Designing an antibody Fv against a Zetaproteobacteria toxin

Target toxin (possibly a single domain): MPACKVKLSDLAVADLVNIENYTAKTWGEAQADKYLAQLEQRINWLAGHVQLGRSREDIEYGLFSFPEGHHIVFYRLNGSLLEVARILHESMDVTQQLSS

Starting Fv, numbered sequentially along each chain: VH: EVQLVESGGGLVQPGGSLRLSCAASGFGSDPTLMHWVRQAPGKGLEWVASILIYVQLQSYADSVKGRFTISADTSKNTAYLQMNSLRAEDTAVYYCARNDKETDLIHFLWGFAYWGQGTLVTVSS VL: DIQMTQSPSSLSASVGDRVTITCRASQSRPRYGVAWYQQKPGKAPKLLIYSDDILQSGVPSRFSGSRSGTDFTLTISSLQPEDFATYYCQQLHKLTGFTFGQGTKVELK

Predicted complex (target, then binder):
């Protein structure tokens, strides 16, 4: 099955860096490596299963979300491109994080 | 045409300071990361610093941590390297470099696809 | 940090030769792989390969990369006159840290 190409927004890249830093500080480098690999693997999987995300038009037209671990991947579809908009902790106020 | 141009190199005494600039032009979108890489005369490449531009998150090689500061001004499409407490071993050609923003997730941060031509910094009495 | 040990430090070869340069990571594979660069005297480095084996746009197909465990290899299948240069590998393990190998100078025999 042809998968979408994946692109991270600037904010999504910053989200990954922050997740890595927090996880490494809290649970060590090995756990950070493992968890980041899980997030990346899920995002790559999602590129081939884009329809399985939850519509989040309550936040923004054309926005979707999909959970992984303790985070939620927010993305948009643009033709054959899956653009990751944010990767936010499940406890965060999504409206505030995405409204800026 | 995509171009990175460094400036601000020169001769400086040990303990002195310099500020390098990296002006970007011709890019279709702002870069995600900008980097400084140096090369001492006759030596190999050494990564110095990087900045994740949108959120101004910096990282540094241990050899320069506490002495060098990387920054960026997106309104001018310019990154900077402020170098303080310079030492003889900081003598090098300093390159700025940039990733290609359009790579996919697996490769989005990897490979310094664009380089400037370098600016020479000489730290000598 | 992952250390990248590059070998050989130099080699002599003739046009048409197959050339192989190796980098070894001190630990596991860097999370985002290894990149390879070519540098000619007085010029900035040029990206050849990223993510172990992906050819950068515009780079000739005689260049290839590969990985076996923690060993990363750049191969030039048939050396051309313009390929005499110094080659560097680079580890890409964390979003905020990058380390280069020591370099390999490829010289005309």
């Amino acid at each position: 099955m042809p998968a979408c190409k994946v692109k991270l927004s600037d904010l999504a890249v910053a989200d990954l860096v922050n997740i890595e830093n927090y996880t490494a500080k809290t649970w060590g480098e090995a756990q950070a490596d493992k968890y980041l690999a899980q997030l990346e693997q899920r995002i790559n999987w999602l590129a081939g299963h884009v329809q399985l995300g939850r519509s989040r038009e309550d936040i923004e037209y054309g926005l979707f979300s999909f959970p992984e671990g303790h985070h939620i991947v927010f993305y948009r579809l643009n033709g054959s491109l899956l653009e990751v908009a944010r990767i936010l902790h499940e406890s965060m106020d999504v409206t505030q994080q995405l409204s800026s | 045409e995509v171009q990175l141009v460094e400036s601000g190199g020169g001769l400086v005494q040990p303990g002195g300071s310099l500020r390098l600039s990296c002006a970007a032009s011709g890019f279709g979108s702002d870069p995600t990361l900008m980097h400084w890489v140096r090369q001492a005369p006759g030596k190999g490449l050494e990564w110095v610093a990087s900045i994740l531009i949108y959120v101004q998150l910096q990282s540094y090689a241990d050899s320069v941590k506490g002495r060098f500061t990387i920054s960026a001004d997106t309104s001018k499409n310019t990154a900077y390297l402020q170098m303080n407490s310079l030492r003889a071993e900081d003598t090098a050609v300093y390159y700025c470099a940039r990733n290609d923003k359009e790579t996919d997730l697996i490769h989005f941060l990897w490979g310094f696809a664009y380089w400037g031509q370098g600016t020479l910094v000489t730290v000598s009495s | 940090d992952i250390q990248m040990t590059q070998s050989p430090s130099s080699l002599s070869a003739s046009v048409g030769d197959r050339v192989t340069i190796t980098c070894r990571a001190s630990q596991s594979r860097p999370r985002y792989g290894v990149a390879w660069y070519q540098q000619k005297p007085g010029k900035a480095p040029k990206l050849l390969i990223y993510s172990d084996d992906i050819l950068q746009s515009g780079v000739p197909s005689r260049f290839s990369g590969s990985r076996s465990g923690t060993d990363f290899t750049l191969t030039i299948s048939s050396l051309q006159p313009e390929d005499f240069a110094t080659y560097y590998c680079q580890q890409l393990h964390k979003l905020t840290g990058f380390t280069f190998g020591q370099g390999t100078k490829v010289e005309l025999k």

All structures and effects on binding described here come from computation, not experiment.

Round 1. Would VH Y54K, V55T and I106L with VL L95Q loosen the starting design's grip? Prediction: Yes, it loosens. Originally, VH Tyr54 and Val55 (CDR-H2) pack against target Asp10, Leu11 and Ala14, VH Ile106 (CDR-H3) against target Asn44, and VL Leu95 (CDR-L3) against target Val17. The variant cannot be placed reliably, so its contacts offer no explanation. The starting design remains the template, meaning the best so far.

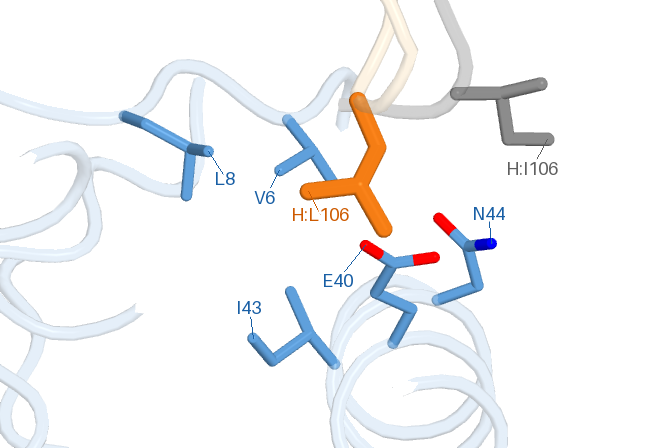
VH I106L, with the old side chain gray, the new one orange, and target Val6, Leu8, Glu40, Ile43 and Asn44 blue. Each close-up shows one of several predicted models, with close polar atoms joined by dashes; the discussion ignores those that don't recur across predictions.

Round 2. How do VH Y54S and I106M with VL P30I and L95I affect complex formation? Prediction: It is favoured. The pose shifts, and small, polar VH Ser54 hydrogen-bonds to target Asp10 as VH Thr32 loses that bond. VH Met106 only grazes target Glu40, VL Ile95 keeps the contact with target Val17, and VL position 30 (CDR-L1) still has no steady partner. Credit cannot be divided, and all four mutations enter the template.

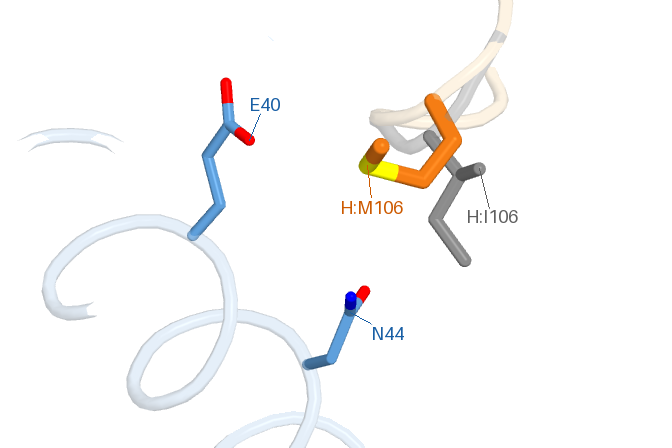
VH I106M with target Glu40 and Asn44.

Round 3. If we swap in VH K101R, does the binder hold on differently? Prediction: Not really. In the template, VH Lys101 (CDR-H3) has no steady target contact. Arginine brings its positive charge near target Lys7, apparently at little cost. The template keeps lysine.

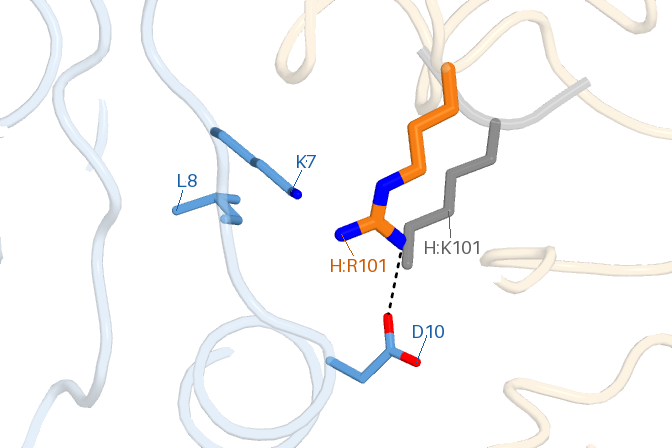
VH K101R with target Lys7, Leu8 and Asp10.

Round 4. Which binds more tightly, the template or a variant with VH L105F and VL K94L? Prediction: The template. VH Leu105 (CDR-H3) makes a backbone hydrogen bond with target Val6 and packs against Val6, Leu8, Glu40 and Ile43; phenylalanine retains only the Val6 packing. In CDR-L3, VL Leu94 reaches target Val17 but cannot keep lysine's salt bridge to target Glu29. Either loss could matter.

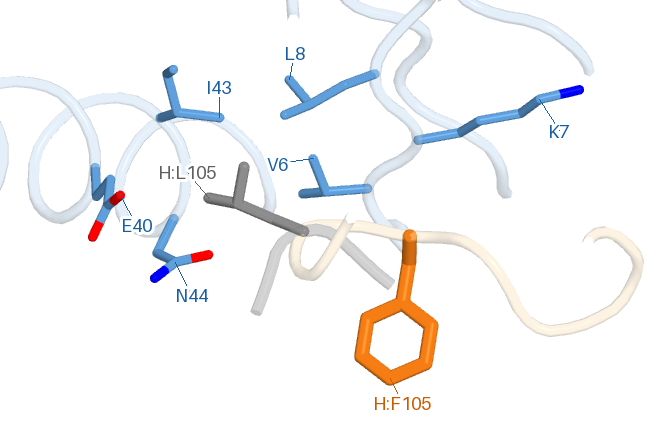
VH L105F with target Val6, Leu8, Glu40 and Ile43.

Round 5. Would VH T103E cost the binder grip? Prediction: Yes, its grip loosens. VH Thr103 (CDR-H3) brushes target Lys5, Val6, Lys7 and Leu81, while glutamate finds no steady partner despite the nearby lysines. The backbone bond from VH Leu105 to target Val6 also disappears, suggesting a disturbed loop.

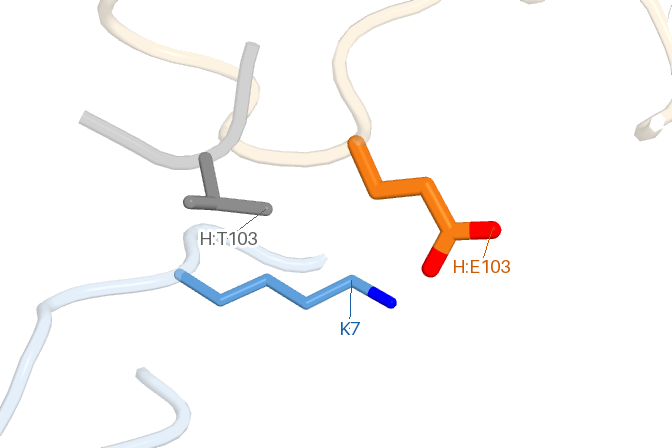
VH T103E with target Lys7, the old binder overlaid on the new pose.

Round 6. What do VH L57Y and L105I with VL R29H and I95W do to complex formation? Prediction: It is disfavoured. VH Tyr57 (CDR-H2) keeps target Val17 but loses Ala14, and VH Ile105 lacks the backbone bond to target Val6. The bond from VH Ser54 to target Asp10 goes too. VL His29 (CDR-L1) packs against target Asp33, which arginine only grazed, and VL Trp95 stays on target Val17. No single cause can be isolated.

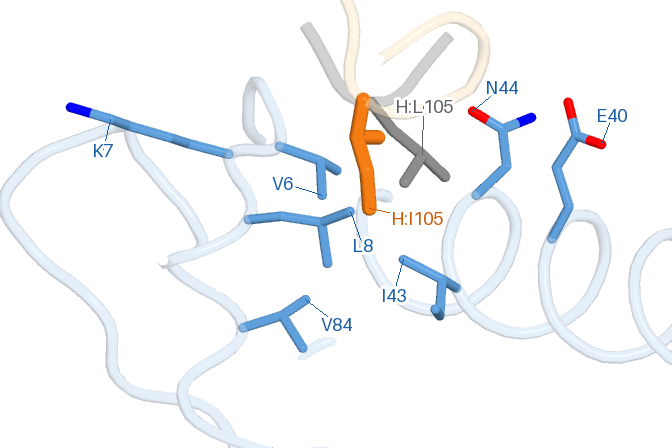
VH L105I with target Val6, Leu8, Glu40 and Ile43.

Round 7. Do VH D104N and VL R31K change the binder's hold? Prediction: Yes, it weakens. VL Arg31 (CDR-L1) forms salt bridges with target Glu20 and Asp33 and packs against Leu36 and Glu40. Lysine, lacking arginine's broad charged head, keeps only the Glu20 bridge, which may explain the decline. VH position 104 (CDR-H3) hardly meets the target in either form.

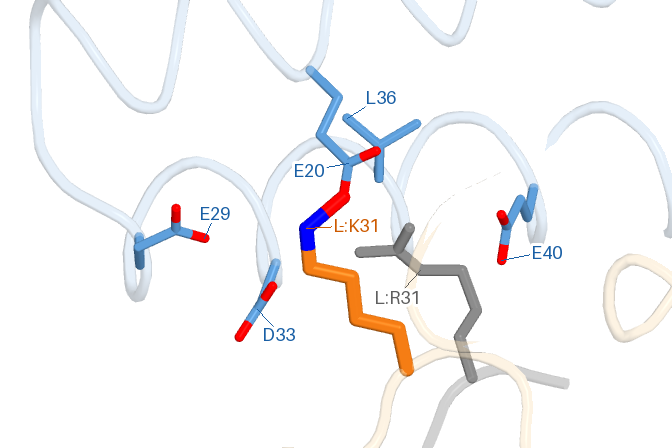
VL R31K with target Glu20, Asp33, Leu36 and Glu40.

Round 8. Compare the template with a VH S54F and L57A variant: which binds more tightly? Prediction: The template does. VH Phe54 packs against target Leu11 but cannot replace serine's hydrogen bond to target Asp10, although VH Thr32 regains one. VH Ala57 seems too short to reach target Ala14 and Val17, which leucine covered.

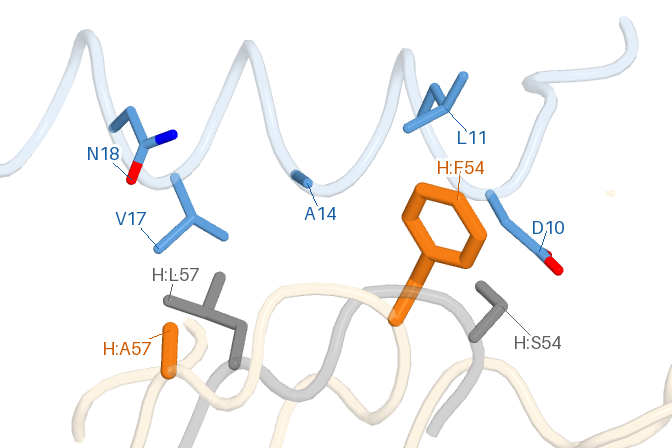
VH S54F and L57A with target Asp10, Leu11, Ala14 and Val17.

Round 9. Would a variant with VH D104E and VL R31Q lose grip? Prediction: Yes, it would. Neutral VL Gln31 keeps none of arginine's contacts, and VH Glu104 merely skims target Lys7. The pose shifts: VL Arg29 gains a salt bridge to target Asp33, but VH packing on target Leu8 and Leu11 diminishes.

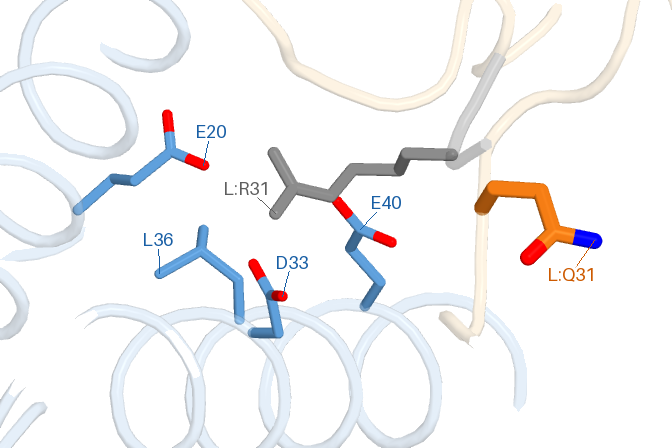
VL R31Q with target Glu20, Asp33, Leu36 and Glu40.

Round 10. How do VH D104F and F108Y affect complex formation? Prediction: It is about the same. VH Phe104 remains peripheral, grazing target Lys7. VH Tyr108 (CDR-H3) keeps phenylalanine's packing on target Val13 and adds Leu8, without evident benefit. Neither mutation is kept.

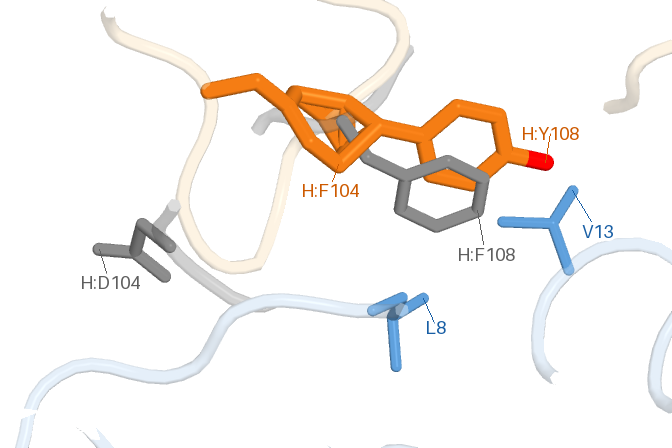
VH D104F and F108Y with target Leu8 and Val13, the old binder overlaid on the new pose.

Round 11. With VH V55M swapped in, does the binder hold on differently? Prediction: Yes, it loses hold. VH Val55 packs against target Leu11, whereas the methionine variant has no dependable pose. A longer side chain may fit poorly here, but no contacts can confirm that.

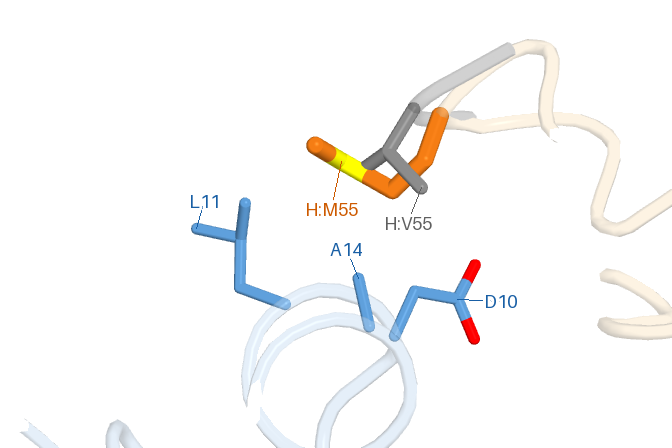
VH V55M with target Asp10, Leu11 and Ala14.

Round 12. Which binds more tightly, the VH V55F variant or the template? Prediction: The template, by a wide margin. Again the pose is uncertain. Phenylalanine's larger penalty suggests that the space beside target Leu11 suits compact valine, and that being hydrophobic is not enough.

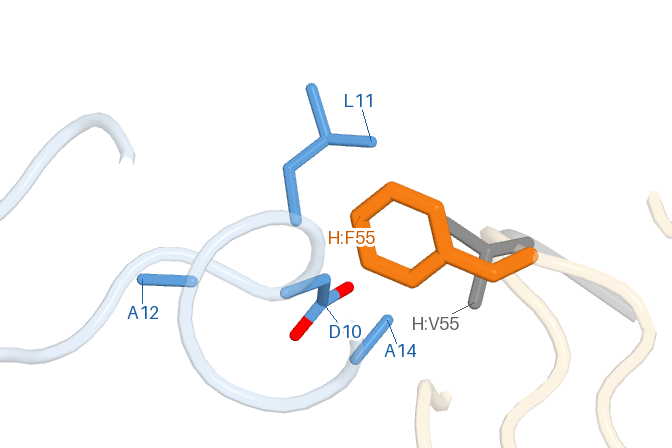
VH V55F with target Asp10, Leu11, Ala12 and Ala14, the variant overlaid on the earlier pose.

Round 13. Would VH L33W and H107F loosen the grip? Prediction: No, it tightens. Neither original residue has a steady target contact. VH Phe107 (CDR-H3) now packs against target Leu8, Leu16 and Glu40, a largely nonpolar patch suited to its ring, while VH Trp33 (CDR-H1) just brushes target Val13. VH Met106 gains target Val6 and Ile43 as VH Leu105 leaves Leu8. The two mutations are not tested separately, and both join the template.

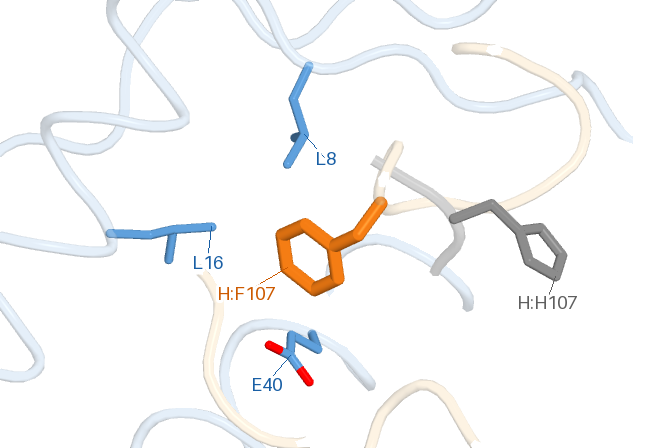
VH H107F with target Leu8, Leu16 and Glu40.

Round 14. What does VH L105A do to complex formation? Prediction: It is essentially unaffected. Leucine and alanine alike only graze target Val6, probably because VH Met106 and Phe107 now cover this patch. The template keeps leucine.

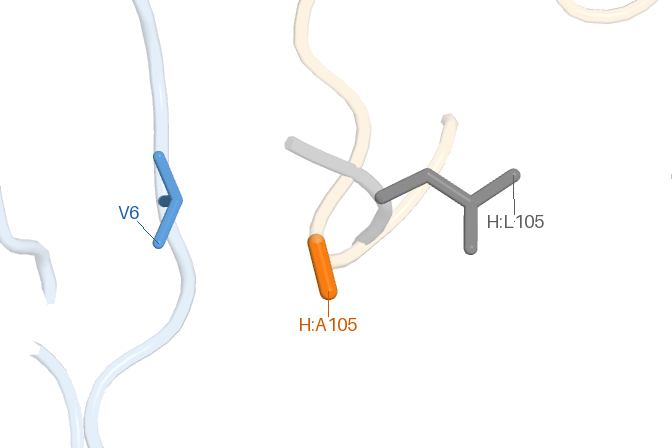
VH L105A with target Val6.

Round 15. Does swapping in VL K94N alter the hold? Prediction: Yes, it slackens. VL Lys94 forms a salt bridge with target Glu29, while the shorter, uncharged asparagine only brushes target Val17. Losing that charge pair is a plausible cause.

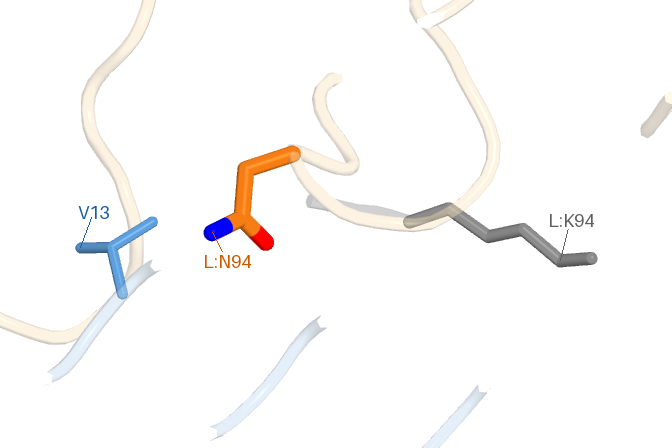
VL K94N with target Val13, the old binder overlaid on the new pose.

Round 16. Compare the VL R31S variant with the template: which binds more tightly? Prediction: The variant, which becomes the template. Arginine's salt bridges to target Glu20, Asp33 and Glu40 vanish, and serine only skims Glu40 and Asn44. However, the pose shifts: VH Leu57 and VL Lys94 reach target Val13, and VL His93 hydrogen-bonds to target Glu40. This reseating may outweigh the lost bridges. Lysine and glutamine brought no such gain, though they were tried on an earlier template alongside other mutations.

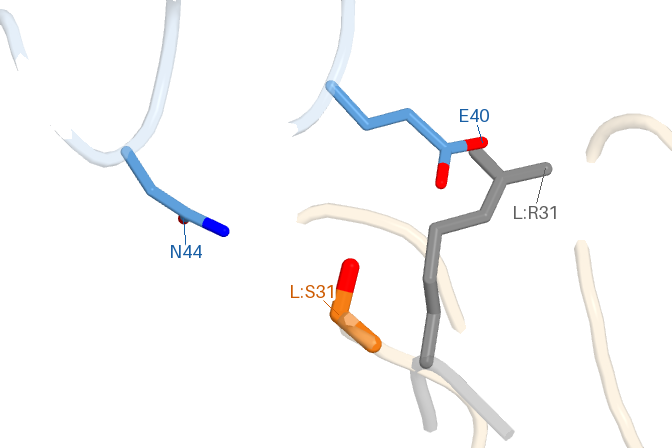
VL R31S with target Glu40 and Asn44, the old binder overlaid on the new pose.

Round 17. Would VH L105V with VL K94R lose grip? Prediction: Yes, markedly. VL Arg94 packs against target Val13 as lysine did, and VH Val105 grazes target Val6 where leucine had no steady contact. VH Phe107 loses target Ile43, but VH Met106 gains a backbone bond to target Val6. These contacts do not explain so large a drop.

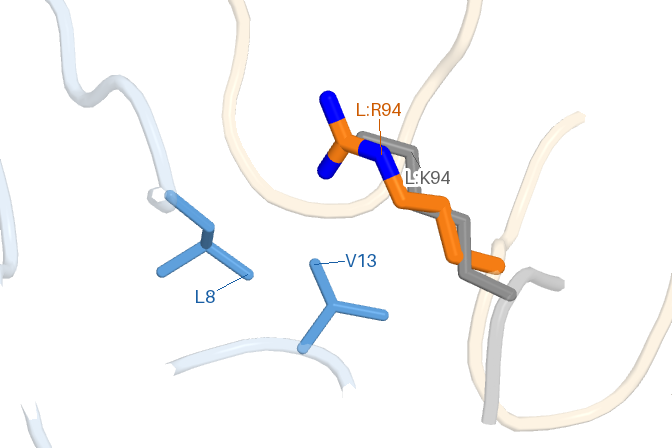
VL K94R with target Leu8 and Val13.

Round 18. How do VH T103Y and VL S31R affect complex formation? Prediction: It is disfavoured. VL Arg31 restores salt bridges to target Glu20 and Asp33, and VH Tyr103 lightly meets target Val6. The pose shifts, and VH Leu57, Met106 and Phe107 lose target Val13, Val6 and Leu8 respectively. This fits the idea that arginine favours a poorer seating, though tyrosine may contribute.

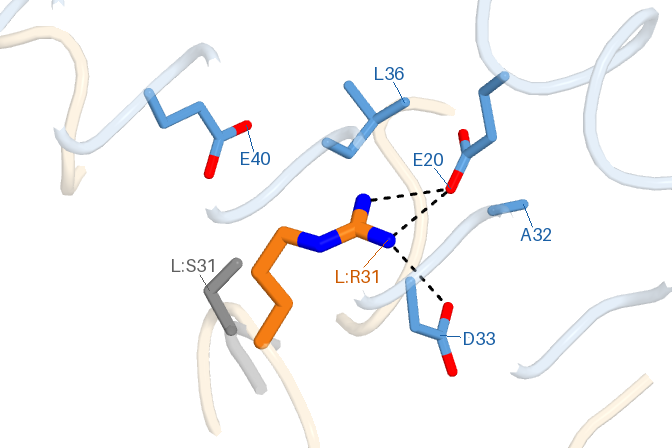
VL S31R with target Glu20, Asp33, Leu36 and Glu40, the old binder overlaid on the new pose.

The best design is the round 16 template, carrying VH L33W, Y54S, I106M and H107F with VL P30I, R31S and L95I. It is predicted to bind far better than the start, with moderate confidence in the modelled interface.

Final sequence: VH: EVQLVESGGGLVQPGGSLRLSCAASGFGSDPTWMHWVRQAPGKGLEWVASILISVQLQSYADSVKGRFTISADTSKNTAYLQMNSLRAEDTAVYYCARNDKETDLMFFLWGFAYWGQGTLVTVSS VL: DIQMTQSPSSLSASVGDRVTITCRASQSRISYGVAWYQQKPGKAPKLLIYSDDILQSGVPSRFSGSRSGTDFTLTISSLQPEDFATYYCQQLHKITGFTFGQGTKVELK

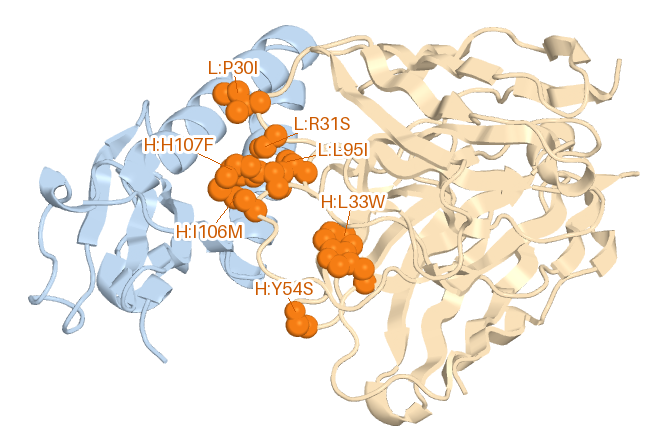
The final complex, with the target pale blue, the binder pale orange, and side chains that differ from the start as orange spheres.

The predictions favour nonpolar coverage of two neighbouring target surfaces. VH Met106 and aromatic Phe107 cover target Val6, Leu8, Leu16 and Ile43. Aliphatic VH Leu52, Val55 and Leu57, with VL Ile95, cover the helix bearing target Leu11, Val13, Ala14 and Val17. The target's acidic residues take hydrogen-bonding or positive partners: VH Ser54 for Asp10, VL Gln27 for Asp33, and VL Arg29 and His93 for Glu40.

The predictions also favour lysine at VL 94, where every variant with a replacement fares worse, and small serine at VL 31. They argue against bulk at VH 55, glutamate at VH 103, and preserving salt bridges at the expense of a better overall fit.